The target is a bacterial DUF3791 domain-containing protein.

Target sequence: MSVLSFKTFCIENYAEHCDKNSCDVYELFASSGLLKHLQDDYGDLHGMGKEFLMDYFDKWLSGGAK

Starting antibody Fv, numbered sequentially along each chain: VH: EVQLVQSGAEVKKPGESLKISCKGSGYTFTSYVIGWVRQMPGKGLEWMGIIFNAGDYARYSPSFQGQVTISADKSISTAYLQWSSLKASDTAMYYCARIPLLFTSKDTTIYWGQGTLVTVSS VL: QSVLTQPPSVSGAPGQRVTISCTGSSSNIGGGFSVHWYQQLPGTAPKLLIYGNNNRPSGVPDRFSGSKSGTSASLAITGLQSEDEADYYCQSFDSSLTAYVFGGGTKLTVL

In silico complex, binder last:
Amino acid sequence: MSVLSFKTFCIENYAEHCDKNSCDVYELFASSGLLKHLQDDYGDLHGMGKEFLMDYFDKWLSGGAK
Amino acid sequence: EVQLVQSGAEVKKPGESLKISCKGSGYTFTSYVIGWVRQMPGKGLEWMGIIFNAGDYARYSPSFQGQVTISADKSISTAYLQWSSLKASDTAMYYCARIPLLFTSKDTTIYWGQGTLVTVSS
Amino acid sequence: QSVLTQPPSVSGAPGQRVTISCTGSSSNIGGGFSVHWYQQLPGTAPKLLIYGNNNRPSGVPDRFSGSKSGTSASLAITGLQSEDEADYYCQSFDSSLTAYVFGGGTKLTVL
Repeated sequence: MSVLSFKTFCIENYAEHCDKNSCDVYELFASSGLLKHLQDDYGDLHGMGKEFLMDYFDKWLSGGAK
Repeated sequence: EVQLVQSGAEVKKPGESLKISCKGSGYTFTSYVIGWVRQMPGKGLEWMGIIFNAGDYARYSPSFQGQVTISADKSISTAYLQWSSLKASDTAMYYCARIPLLFTSKDTTIYWGQGTLVTVSS
Repeated sequence: QSVLTQPPSVSGAPGQRVTISCTGSSSNIGGGFSVHWYQQLPGTAPKLLIYGNNNRPSGVPDRFSGSKSGTSASLAITGLQSEDEADYYCQSFDSSLTAYVFGGGTKLTVL
């Protein structure tokens, strides 16, 4: 899976997860720094399961500090 | 109740530094984006930039990149806007705004601070 | 120069309907990004009027409505009242700038 395909997978699945359209989620990921994080930490993240990633994104976006 | 309280009006000279503040209350500070908006006298609103997660991530509109610093201190639920060297053209009203990451049935609005007037003149 | 284009002013008589346009491009409104509308009364902070193209926050009267089509959005105000005299701004996200963007603002005068 490429980095681009991984980003697309994350955005589309998170949009389904929170019942929002993909453009709103793109904006959210870009504005929160999560889109950059997916790029920078692709090696660690892309092998994780969908349910883990959705929970991970909820925590990233709600609590913030890493 | 959600409130954003900004620091008081400032009168400064060109070349001086300044740091203005926006203190949030009534919500979990690290769960929202704080944005800074400039309004020059008689002009419209301009997004300057945003900060997420109390300083973990700041992003600037292109015309403000390198011109100001946006930061936060989550221990006191406060966001900051600062200049290292003010110019007369920095004279404006500055607003902070609390922006939900996603609008929901419980997050249906954007809360604004009262504004901080900054006057820069010799 | 505003990324989103609004007419500088509009006017209407009490009880009438007015619309305020907001024209963007494929990198913002046309790309599928939501439009929000703000009302700014003289001497006050802006207030969110419409979010997500067509949703009203609690406390905003139903005579305010929003719509979006193609690269443009519109705010409609029906039953115009004197307290509606204000500046109105549209806002969206621009993917090429990776930033929020405002329209230039529209001054509404109630005649």

Every structure and outcome here is predicted from a modelled interface, not measured.

What does VL F33S, in CDR-L1, do to the starting design?

Result: The modelled interface deteriorates sharply, and the starting design remains the parent. The phenylalanine rests against target C23 and Y26, whereas the serine mutant cannot be placed reliably on the target. A small polar side chain probably cannot replace the ring's packing.

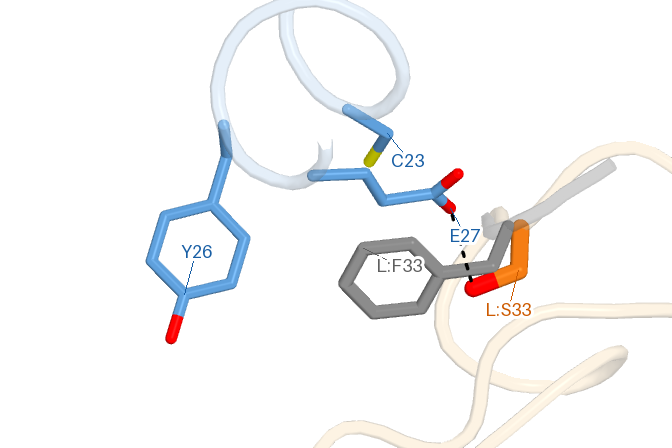
VL F33S, with the old side chain in gray, the new one in orange, and target C23, Y26 and E27 in blue. The close-ups each come from a single predicted structure, whose polar contacts are dashed; the discussion ignores those that don't recur across predictions.

How does VL S34Y fare at the neighbouring position?

Result: It ranks far worse than the parent and is dropped. Serine hydrogen-bonds to target D24, but tyrosine yields no dependable model of the complex. The ring may be too large for the space.

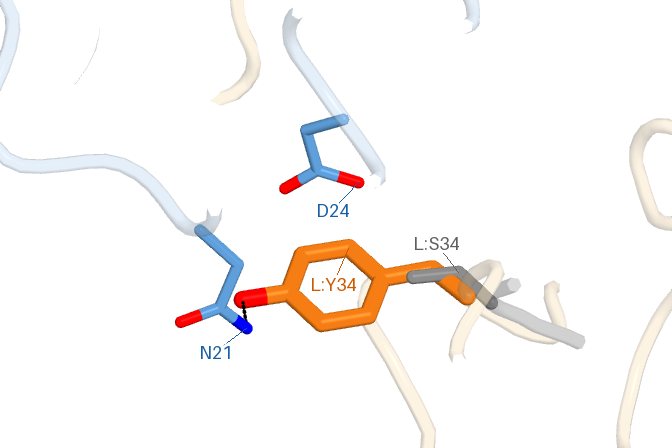
VL S34Y beside target N21 and D24.

What follows from VH G55Q, in CDR-H2?

Result: The modelled interface improves, and this mutant becomes the parent. Glycine has no consistent contact, while glutamine lies against target W60 and hydrogen-bonds to its backbone. Nearby contacts rearrange, and VH S31 loses its bond to the backbone of target S62, but the long polar side chain seems to more than compensate.

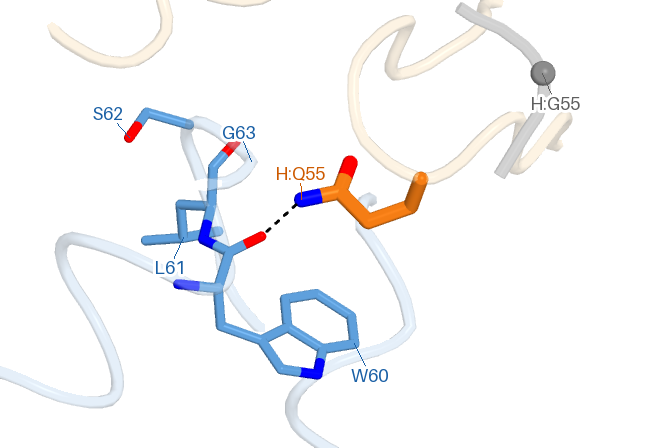
VH G55Q near target W60, L61, S62 and G63, with the old binder overlaid on the new pose.

What happens with VL Y100K, in CDR-L3?

Result: The substitution is computed to be favorable and is carried forward. Tyrosine packs against target E27 and hydrogen-bonds to it; lysine forms a salt bridge instead. Pairing the charges appears to outweigh the lost packing, which includes VH L102 against target K20 and VL F33 against target E27.

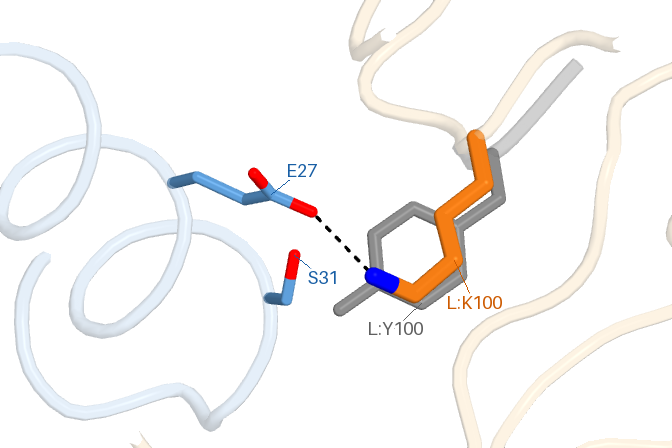
VL Y100K with target E27 and S31.

How does adding a hydroxyl through VL F93Y affect the design?

Result: The mutant ranks far worse, so the parent stays. In CDR-L3, phenylalanine touches both target Y26 and E27, but tyrosine keeps only E27, and VH R59 loses a hydrogen bond to the backbone of target S31. The hydroxyl may push the ring out of a close fit.

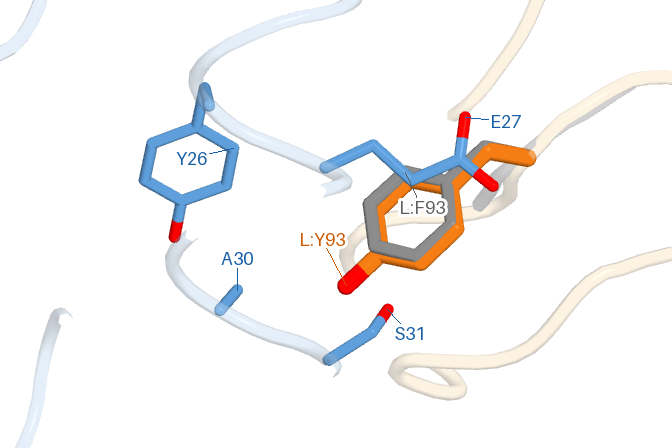
VL F93Y among target Y26, E27, A30 and S31.

Where does VH L101F, in CDR-H3, rank?

Result: It is about level with the parent and is not adopted. Both side chains contact target L28 and L61, which suggests that leucine already supplies what this hydrophobic patch can use.

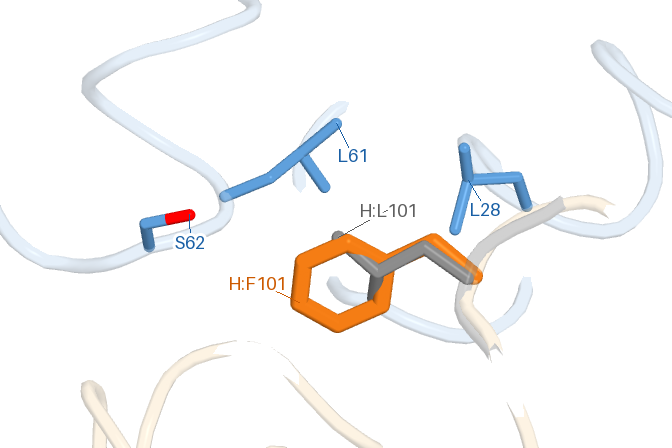
VH L101F with target L28, L61 and S62.

What is the effect of VH Q55G in the current parent?

Result: The modelled interface deteriorates, and glutamine is retained. Its hydrogen bond to the backbone of target W60 disappears, and glycine only grazes target K66. Neighbouring contacts shift too, but the reversal supports the idea that reaching the target backbone matters here.

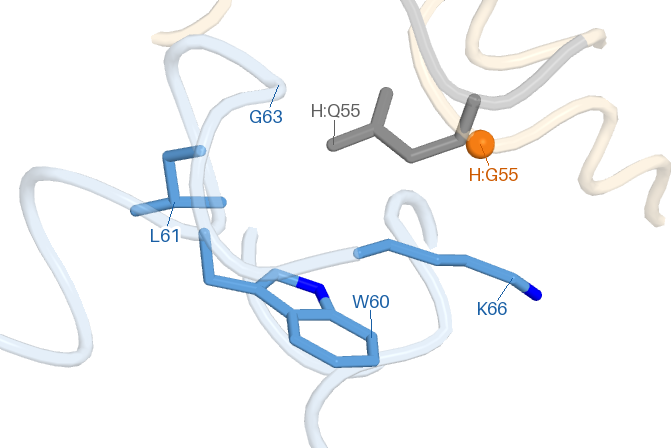
VH Q55G with target W60, L61, G63 and K66.

What comes of placing an acid in CDR-H3 with VH F103D?

Result: This is computed to be strongly unfavorable and is discarded. The backbone of VH F103 hydrogen-bonds to target K20, which aspartate hardly reaches. VH L101 also leaves target L28 and L61, while VH L102 picks up target Y14, K20 and V25. The substitution probably repositions the loop, so a side chain can matter even where the contact runs through the backbone.

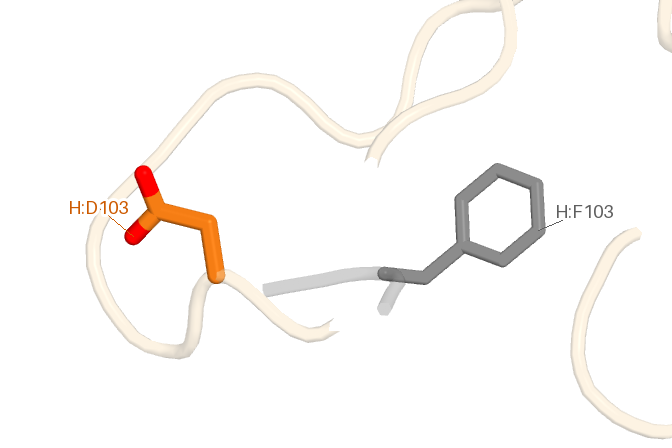
VH F103D, with the old binder overlaid on the new pose.

How does the flexible side chain of VL S34M compare with serine?

Result: It ranks far worse, leaving the parent unchanged. Methionine lies against target N21 and D24 but gives up the hydrogen bond to D24. As with tyrosine, bulk is a plausible cause, and added packing does not guarantee a better fit.

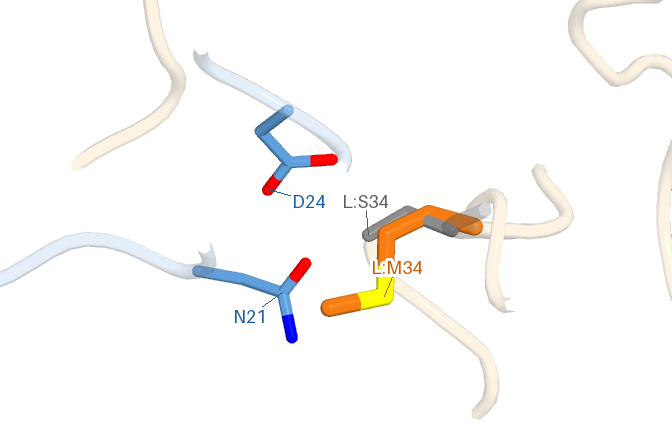
VL S34M next to target N21 and D24.

What does a smaller, more polar ring do in VL F93H?

Result: The modelled interface deteriorates severely, and phenylalanine stays. The parent's ring sits against target Y26 and E27, while the histidine mutant has no trustworthy placement. Histidine may offer too little nonpolar surface.

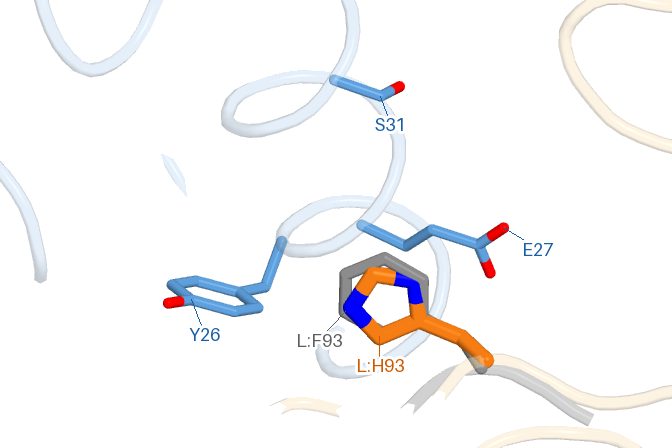
VL F93H with target Y26, E27 and S31.

And what of VL F93P at the same site?

Result: Proline is also computed to be highly unfavorable and is set aside. The mutant's position on the target is uncertain, so its contacts cannot be read. It removes the aromatic ring that meets target Y26 and E27, and it may distort the loop as well.

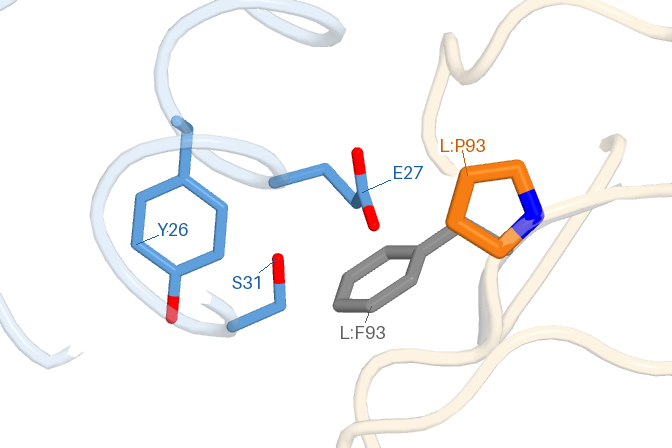
VL F93P with target Y26, E27 and S31.

How does the design respond to VH V33F, in CDR-H1?

Result: The mutant ranks better and takes over as parent. Valine makes no lasting contact, whereas phenylalanine reaches target L28, S31 and S32, apparently filling unused space against the helix. VH F52 trades target L28 and S31 for L61, VH Y57 gains contact with target S31, and VH Q55 adds a hydrogen bond to the backbone of target A65. VH R59 loses its bond to the backbone of target A30.

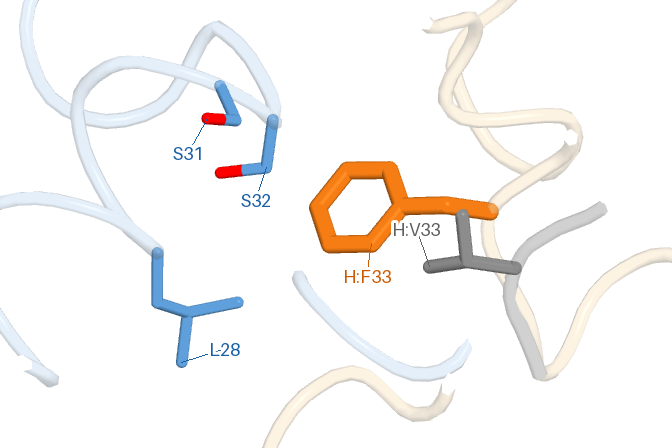
VH V33F with target L28, S31 and S32.

What does proline do in CDR-L1, as VL S34P?

Result: The ranking is essentially unchanged, and the parent keeps serine. Proline loses the hydrogen bond to target D24 and only brushes that residue. Set beside tyrosine and methionine, this suggests that compact size matters more here than the bond.

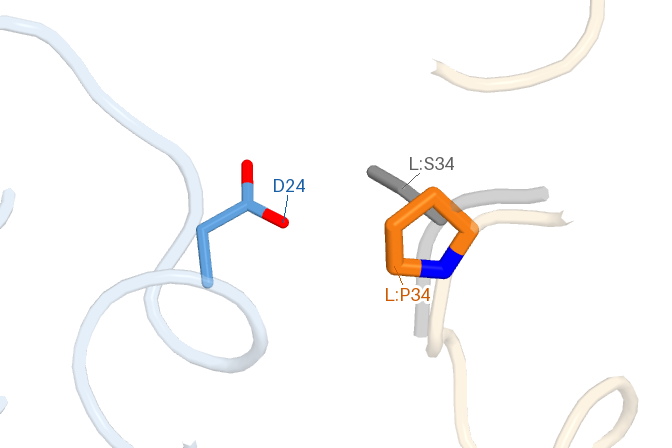
VL S34P beside target D24.

How does VH R59H, in CDR-H2, compare with the parent?

Result: It is computed to be roughly neutral and is not carried forward. Arginine and histidine both lean on target S31, so arginine's length and charge seem dispensable in this parent.

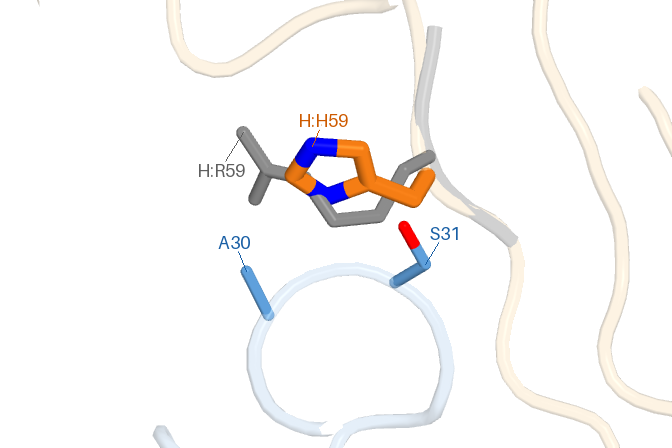
VH R59H near target A30 and S31.

What happens when VH D56I swaps an acid for a hydrophobic residue?

Result: The modelled interface holds about steady, and aspartate remains. Neither side chain keeps up a contact with the target, which probably explains why so large a chemical change has so little effect.

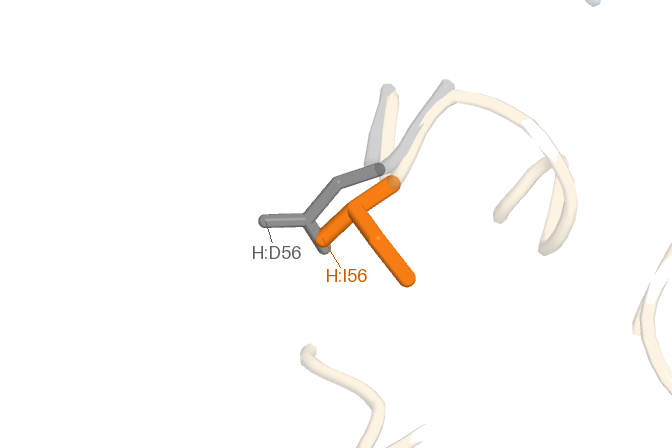
A close-up of VH D56I.

The best design overall carries VH V33F/G55Q and VL Y100K. It ranks far better than the start, and its interface is predicted with confidence.

Final sequence: VH: EVQLVQSGAEVKKPGESLKISCKGSGYTFTSYFIGWVRQMPGKGLEWMGIIFNAQDYARYSPSFQGQVTISADKSISTAYLQWSSLKASDTAMYYCARIPLLFTSKDTTIYWGQGTLVTVSS VL: QSVLTQPPSVSGAPGQRVTISCTGSSSNIGGGFSVHWYQQLPGTAPKLLIYGNNNRPSGVPDRFSGSKSGTSASLAITGLQSEDEADYYCQSFDSSLTAKVFGGGTKLTVL

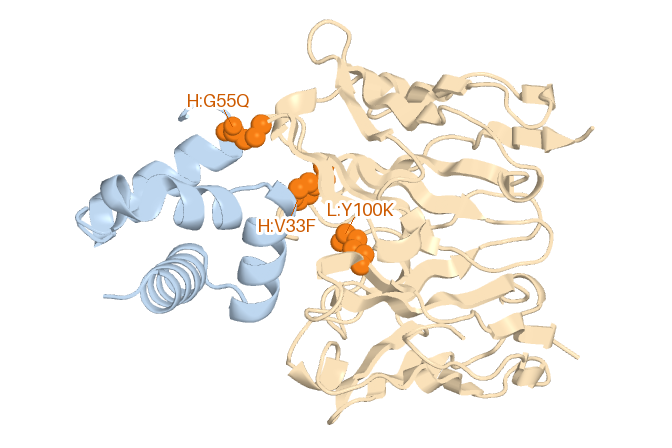
The whole final complex, with the target in pale blue, the binder in pale orange, and side chains that differ from the start as orange spheres.

Against this target, the predictions favor aromatic and hydrophobic packing along the helical surface. VL F33 and VL F93 together cover target C23, Y26 and E27, while VH F33, F52 and Y57 cover target L28, S31 to G33, and L61. VH L101 and L102 add contact with target L28, and phenylalanine serves about as well at VH 101.

They also favor well-matched polar partners: lysine at VL 100 for the charge of target E27, glutamine at VH 55 for the backbone of target W60 and A65, and a CDR-H3 that holds the backbone of VH F103 against target K20. VL 34 does best with a compact residue, serine or proline, whereas the substitutions tried at VH 56 and VH 59 make little difference.

The changes to avoid, by these predictions, are serine in place of the ring at VL 33, bulk at VL 34, aspartate at VH 103, glycine at VH 55, and replacement of VL F93, where even tyrosine ranks far worse.